A binder for the bacterial molybdopterin synthase sulfur carrier subunit faces a mixed chemical problem. The site offers a sheet with exposed hydrophobic side chains, bordered by charges of both signs. Covering the oily part without stranding those charges away from water takes a carefully patterned surface, supplied here by a 94-residue helical minibinder.

The target sequence: MQILYFAWVREQVGTAAEDLDLDPPGAATVGALIDLLRARSPRHAQALADRGRLRIAVNQDFATDETPVRPGDEIAIFPPVTGG

The starting binder: GLRRLVRELERLIRESKEPRYFHFVKLGRIAVHHAKKFLRGELSSKAAAAALKQILYFVEEEYKKNPTPTAREFVRIVRGMYEEILAVYLKELQ

Here is the predicted structure of the unmutated complex.
Amino acid sequence: MQILYFAWVREQVGTAAEDLDLDPPGAATVGALIDLLRARSPRHAQALADRGRLRIAVNQDFATDETPVRPGDEIAIFPPVTGG
Amino acid sequence: GLRRLVRELERLIRESKEPRYFHFVKLGRIAVHHAKKFLRGELSSKAAAAALKQILYFVEEEYKKNPTPTAREFVRIVRGMYEEILAVYLKELQ
């Protein structure tokens, strides 16, 4: 599973992309995955703090918190778009 | 039209091999994906326009960081795709 970070999320995490080697049973959905990512380090927690306003794509398709995730998926994480 | 812009973006993605275009390429692929779903009737014009609008915003943010002629082409093509789909949506409201 590859995680891609965009815009200021990329800057706060400190990397443009990372690979997850594990397929833990607790990351079955986008929502669970975001919770797992937030727990990985203080930088992840800070970058992903506004989780309800993040925009997520799974394999190029914009997704919801309930969208399943599987090993080998590509997950794109975008910050909220301001002005709304 | 929209089909021509999709082919143009696919070509630009294939040609943009330098690491500084990594995020442009990934954003471009997301734009192509949603535009193709729209063209196949698998995504409404409203949903496709909303998706392309968000992608355009992030392509513009990447352009600010790396304002090259290639980056400008990514912006131009994605903007054009958004405008084509938005026009369809607005016409459907009449």

All structures and binding effects here are computed, and would need experiments to confirm them. Each mutant is built from and compared with the parent sequence, meaning the best design so far.

## Proline at 29, serine at 57

Arg29 to Pro changes a binder residue that grazes target Gln60, and Tyr57 to Ser replaces a ring resting on target Val81. Is this mutant a stronger or a weaker candidate for binding? Much weaker, the prediction says.

Both new residues touch the same partners, but binder Phe58 loses target Ala7 and Val81. Proline lacks the backbone hydrogen a helix needs and may distort helix 2, though losing the tyrosine could also matter.

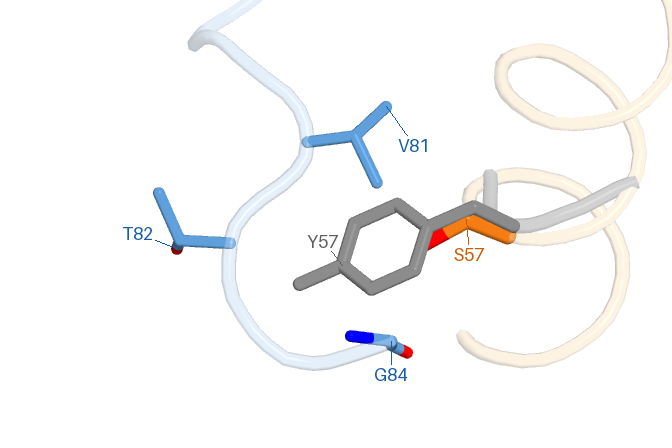
Tyr57 to Ser near target Val81, Thr82 and Gly84, with the old side chain gray, the new one orange and target residues blue. Each close-up shows one of several predicted models, with close polar atoms joined by dashes; the text counts only contacts that most of the models share.

## Aspartate at 23, tryptophan at 58

His23 to Asp alters a residue that hydrogen-bonds to the target's Tyr5 backbone and Arg10. Phe58 to Trp enlarges a ring lying against target Ala7, Phe78, Pro79 and Val81. Is the predicted effect on affinity positive, negative or null? Negative.

Asp23 forms a salt bridge with Arg10 but drops the backbone bond, while Trp58 bonds to the Pro79 backbone and leaves Phe78 and Val81. Binder Glu62 and Lys65 also lose their salt bridges, so the losses probably outweigh the gains.

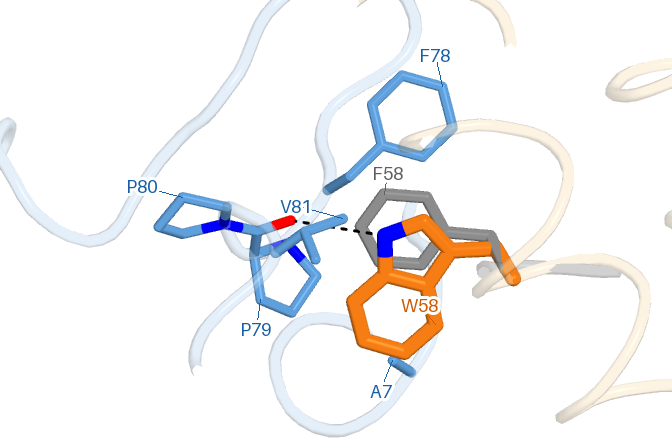
Phe58 to Trp beside target Ala7, Phe78, Pro79 and Val81.

## Rings at 26 and 30

Lys26 to Phe replaces a lysine that lies on target Leu4 and pairs with Glu74. Ile30 to Tyr changes a contact with target Gln60, Phe62 and Phe78. Is modelled binding lower or higher afterward? Lower.

Tyr30 keeps the same neighbors, and Phe26 adds target Phe6 and Ala76 but cannot form a salt bridge. Binder Arg29 picks up Glu74 instead. The rings may unsettle the helix, since binder His23 loses target Arg10 and binder Leu27 loses Phe78.

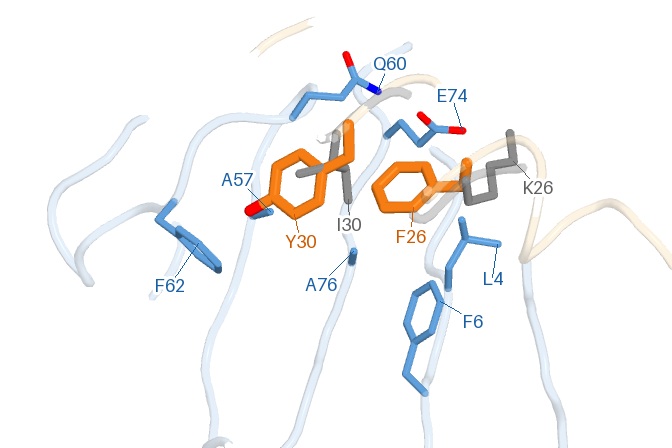
Lys26 to Phe and Ile30 to Tyr among target Leu4, Phe6, Gln60, Phe62 and Glu74.

## Three changes along helix 2

This mutant combines His23 to Gln, at the contact with target Tyr5 and Arg10, with Arg29 to Lys near target Gln60 and Ile30 to Met on target Gln60, Phe62 and Phe78. What binding should we expect relative to the parent sequence? Likely improved, and all three changes carry forward.

Each new residue keeps its predecessor's partners, and some packing elsewhere disappears, so the contacts do not explain the gain. Flexible glutamine and methionine may simply fit more comfortably.

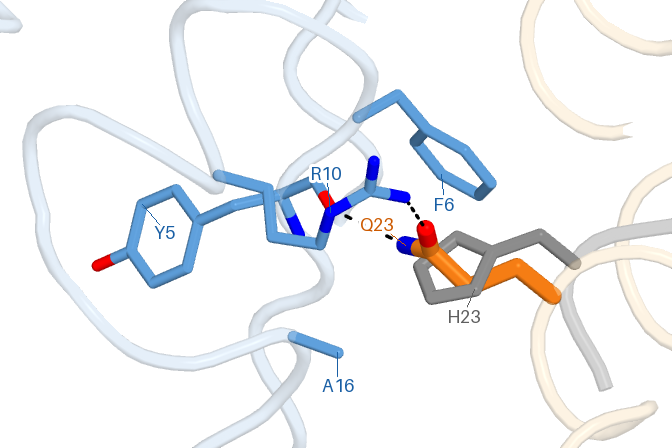
His23 to Gln with target Tyr5, Phe6, Arg10 and Ala16.

## Asparagines at 29 and 37

Lys29 to Asn shortens a residue just within reach of target Gln60, and Lys37 to Asn replaces the salt bridge partner of target Asp61. Does that make a stronger or a weaker candidate? Weaker, by prediction.

Asn29 remains marginal and Asn37 makes no lasting contact. The missing charge pair is the likeliest cost, even though binder His34 gains a bond to the Gln60 backbone.

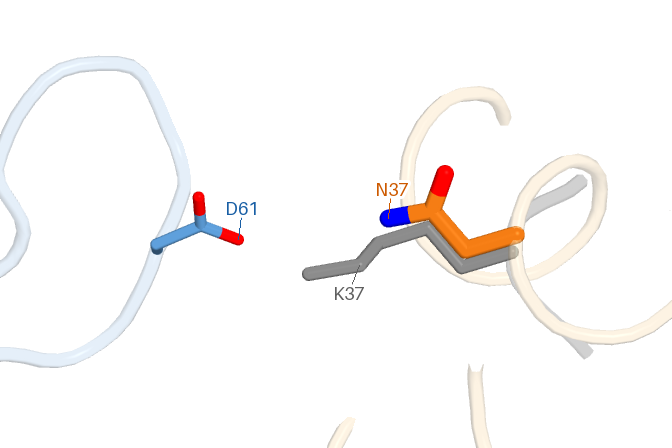
Lys37 to Asn beside target Asp61.

## Positions 26, 33 and 57

Lys26 to Tyr changes the partner of target Glu74, His33 to Gln a ring bonded to target Gln60 and Asp61, and Tyr57 to Asn the cover on target Val81. Is the computed effect on affinity positive, negative or null? Strongly negative.

Tyr26 makes new hydrogen bonds to the target backbone, and Gln33 still bonds to both partners. However, the Glu74 salt bridge goes, Asn57 leaves the interface, and binder Gln23 loses target Arg10. Extra hydrogen bonds apparently cannot repay all that.

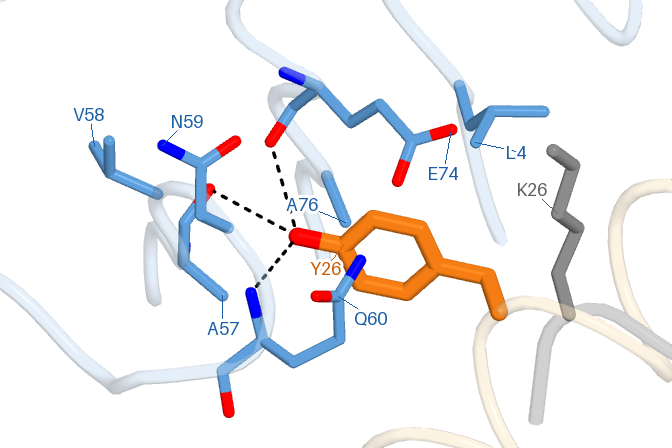
Lys26 to Tyr near target Leu4, Ala57, Gln60, Glu74 and Ala76.

## Positions 23, 58 and 62

Gln23 to Trp and Glu62 to Phe replace two polar partners of target Arg10, while Phe58 to Met changes the ring beside target Phe78 and Pro79. Is predicted binding lower or higher? Far lower.

No reliable bound arrangement emerges, so there are no new contacts to read. Plausibly, large rings crowd Arg10 while depriving it of its counter-charge.

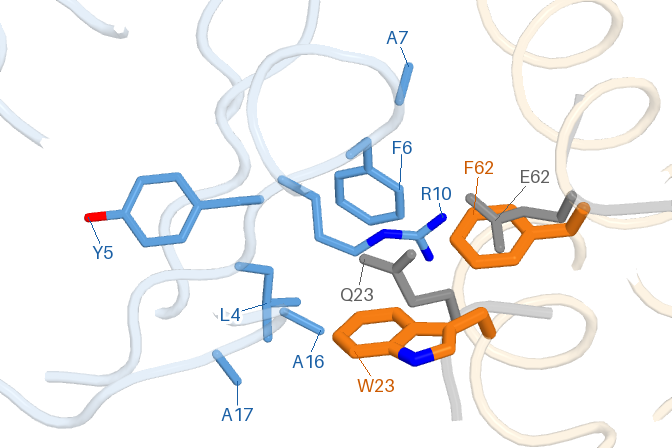
Gln23 to Trp and Glu62 to Phe with target Tyr5, Phe6, Ala7 and Arg10.

## Tyrosine at 22, glutamine at 27

Phe22 to Tyr adds a hydroxyl to a ring on target Leu4 and Ala17, and Leu27 to Gln changes a residue on target Phe6 and Phe78. How is binding expected to compare with the parent sequence? Likely much impaired.

The mutant cannot be placed on the target with confidence. Burying an amide against two phenylalanines, with nothing to replace its bonds to water, is a likely penalty, although Tyr22 may contribute.

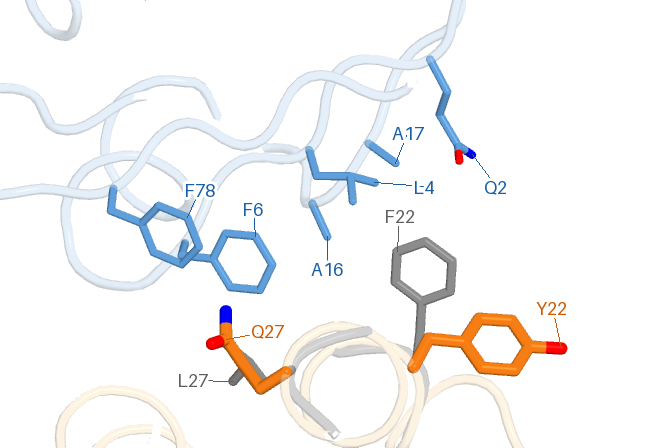
Phe22 to Tyr and Leu27 to Gln, overlaid on the parent's pose, near target Leu4, Phe6, Ala17 and Phe78.

## Positions 23, 33 and 57

Gln23 to Phe replaces the amide bonded to target Tyr5 and Arg10. His33 to Asp changes a partner of target Gln60 and Asp61, and Tyr57 to Trp enlarges the ring on target Val81. Is this a stronger or a weaker candidate? Much weaker, as modelled.

Phe23 fits against the target without hydrogen bonds, and Trp57 still meets Val81. Asp33 puts a negative charge beside Asp61, making repulsion a reasonable suspect.

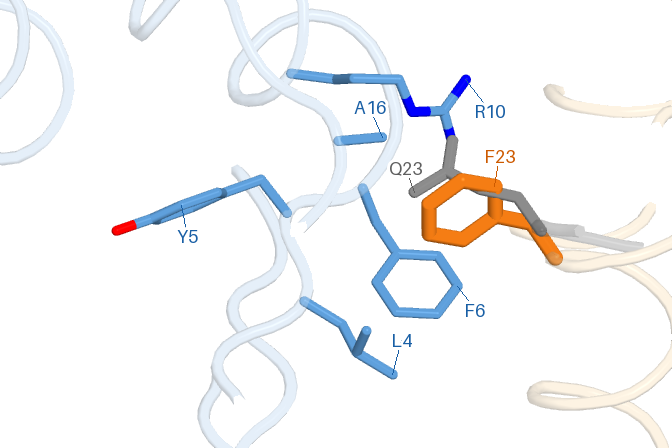
Gln23 to Phe among target Leu4, Tyr5, Phe6, Arg10 and Ala16.

## Positions 23, 37 and 62

Gln23 to Leu and Glu62 to Trp both change partners of target Arg10, and Lys37 to Thr changes the lysine paired with target Asp61. Is the expected effect on affinity positive, negative or null? Heavily negative.

The prediction yields no trustworthy complex. Removing salt bridges on both sides of the site, along with the glutamine's hydrogen bonds, may leave too little to orient the binder.

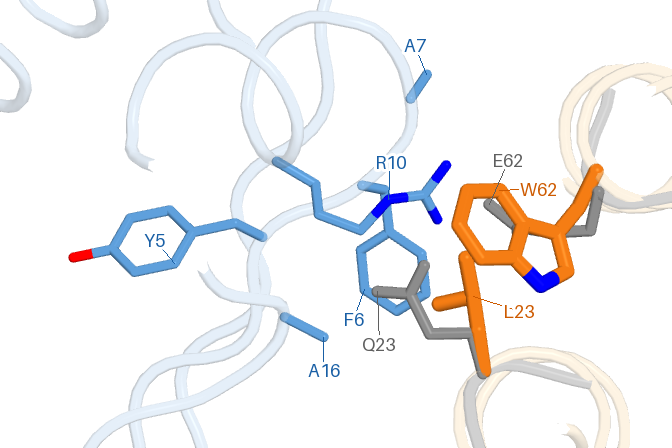
Gln23 to Leu and Glu62 to Trp, overlaid on the parent's pose, near target Tyr5, Phe6, Ala7 and Arg10.

## Rings at 23 and 58

Gln23 to Phe, at the contact with target Tyr5 and Arg10, now accompanies Phe58 to Trp, on target Ala7, Phe78, Pro79 and Val81. Is computed binding lower or higher? Neither: it is essentially the same, and the parent sequence stays.

Phe23 gives up the hydrogen bonds. Trp58 leaves Ala7 but reaches target Arg55 and Phe62 and bonds to the Pro79 backbone, perhaps offsetting that loss. Both changes appear in poorer mutants above, so their company seems to matter.

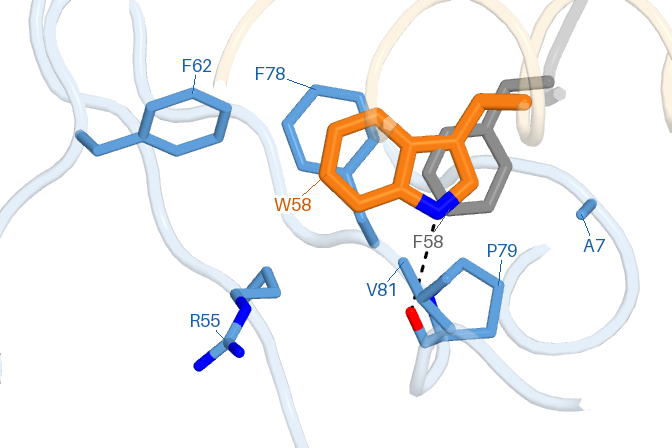
Phe58 to Trp with target Ala7, Arg55, Phe62, Phe78, Pro79 and Val81.

## Positions 23, 30 and 87

Gln23 to Leu replaces the amide at target Tyr5 and Arg10, Met30 to Ile restores the original residue on target Gln60, Phe62 and Phe78, and Ala87 to Lys falls outside the interface. What is the expected binding outcome? Likely impaired relative to the parent sequence.

Ile30 keeps those neighbors, and binder Ala51 and Ile55 regain target Phe62. Leu23 cannot make the side chain hydrogen bonds, which may go uncompensated here, though the changes cannot be separated.

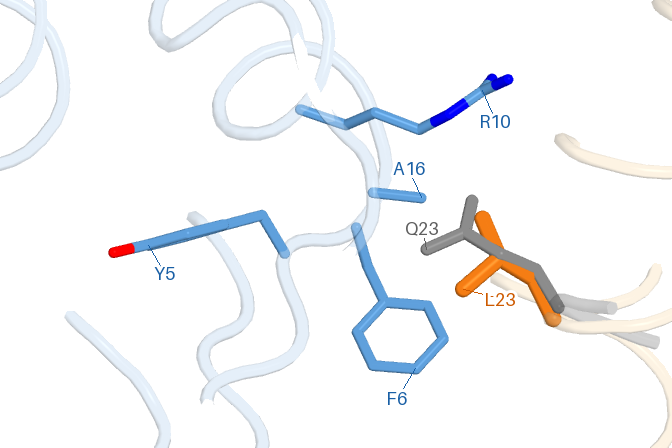
Gln23 to Leu beside target Tyr5, Phe6, Arg10 and Ala16.

## Two changes along helix 3

Gln54 to Ile replaces a residue that bonds to target Arg55 and touches Val81. Lys65 to Arg changes the salt bridge partner of target Glu11. Is the mutant a stronger or a weaker candidate? Stronger, the prediction suggests, and it becomes the parent sequence.

Ile54 lies against target Arg55 and Phe62, plausibly extending the hydrophobic patch. Arg65 keeps the salt bridge and leans on target Arg10 despite their like charges. Either change could be responsible.

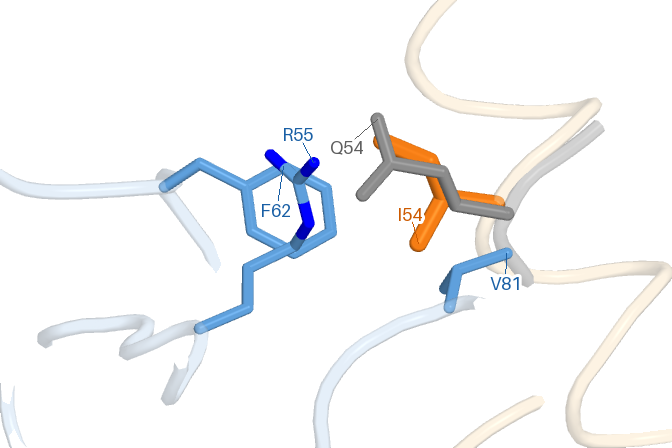
Gln54 to Ile near target Arg55, Phe62 and Val81.

## Asparagine at 34

His34 to Asn, on its own, replaces a ring that only skims target Gln60, Asp61 and Phe62. Is the predicted effect on affinity positive, negative or null? Positive, so the change is kept.

Asn34 hydrogen-bonds to the Gln60 backbone. The compact amide appears to suit this loop, turning a loose approach into a defined interaction.

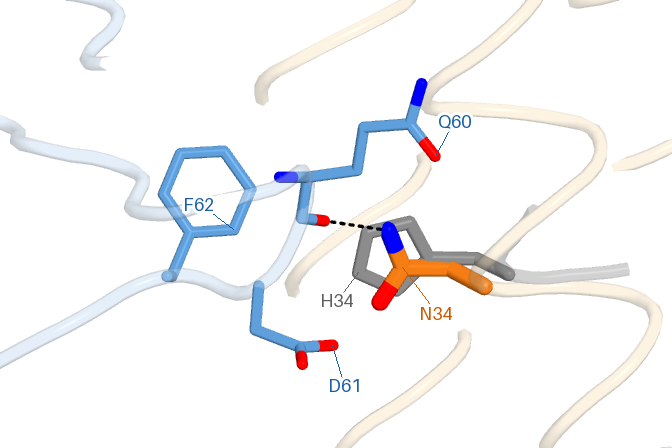
His34 to Asn beside target Gln60, Asp61 and Phe62.

## Arginine at 53

Lys53 to Arg changes a binder residue with no persistent hold on the target. Is modelled binding lower or higher? About the same, and the lysine stays.

Arg53 finds no stable partner either, so exchanging one positive side chain for another probably alters little.

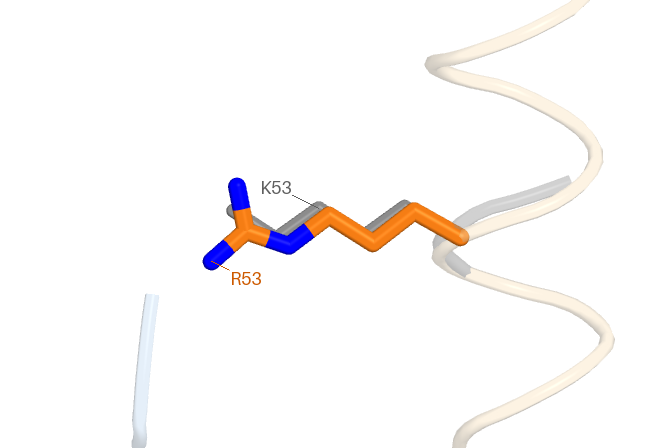
Lys53 to Arg, with no target residue near enough to draw.

## Phenylalanine at 27

Leu27 to Phe puts an aromatic ring where leucine meets target Phe6 and Phe78. How should we expect binding to compare with the parent sequence? Likely far poorer.

This change alone leaves the binder without a convincing placement. Phenylalanine is still hydrophobic, so size or shape is the probable obstacle: the space seems to accept a branched chain but not a rigid ring.

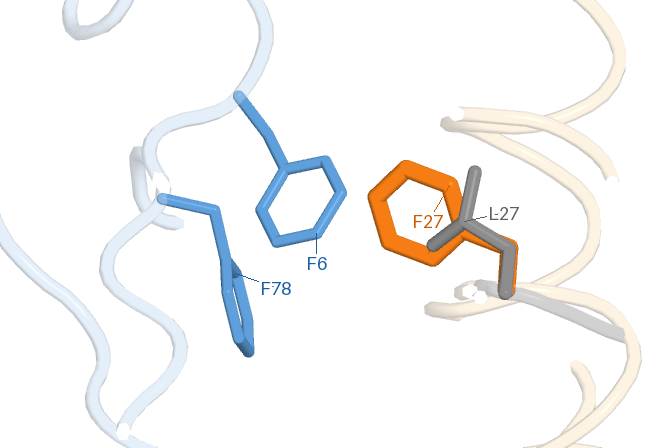
Leu27 to Phe with target Phe6 and Phe78.

## Arginine at 53, leucine at 77

Lys53 to Arg is paired with Ile77 to Leu in helix 4, and neither original residue steadily touches the target. Is this a stronger or a weaker candidate? Neither: it is predicted to be about equivalent, and the changes are not kept.

Arg53 just brushes target Gly84 and Leu77 stays out of contact, consistent with a largely unaltered interface.

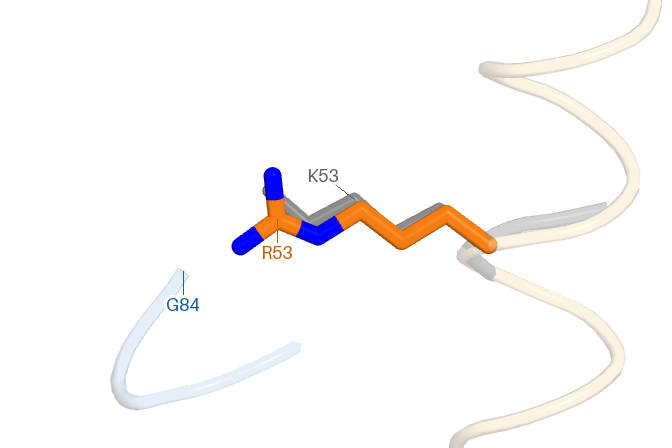
Lys53 to Arg near target Gly84.

## What this target wants

The best design carries His23 to Gln, Arg29 to Lys, Ile30 to Met, His34 to Asn, Gln54 to Ile and Lys65 to Arg. It is predicted to be far better than the start, with a confidently modelled interface.

Its sequence: GLRRLVRELERLIRESKEPRYFQFVKLGKMAVHNAKKFLRGELSSKAAAAALKIILYFVEEEYKRNPTPTAREFVRIVRGMYEEILAVYLKELQ

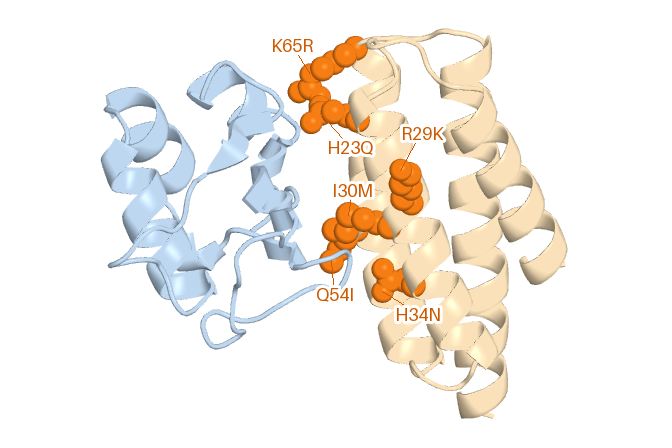
The final complex, with the target pale blue, the binder pale orange and side chains that differ from the start as orange spheres.

The predictions favor a closely fitted hydrophobic center, with binder Leu27, Met30, Ile54 and Phe58 covering target Phe6, Phe62 and Phe78. Leucine's size looks especially important at 27. Binder Phe22 and Tyr57 extend the cover to target Leu4 and Val81, respectively.

Around that center, they favor amides that reach the target backbone: binder Gln23 to Tyr5, and binder Asn34 to Gln60, the only gain traced to a single change. The rim calls for complementary partners, with binder Lys26 facing target Glu74, His33 and Lys37 facing target Asp61, Glu62 facing target Arg10, and Arg65 facing target Glu11.

The clearest thing to avoid is phenylalanine at 27. With less certainty, because the changes come in groups, the predictions also disfavor a polar residue there, proline within helix 2, an acid beside target Asp61, small side chains at 57, and trading the rim's salt bridges for bulk.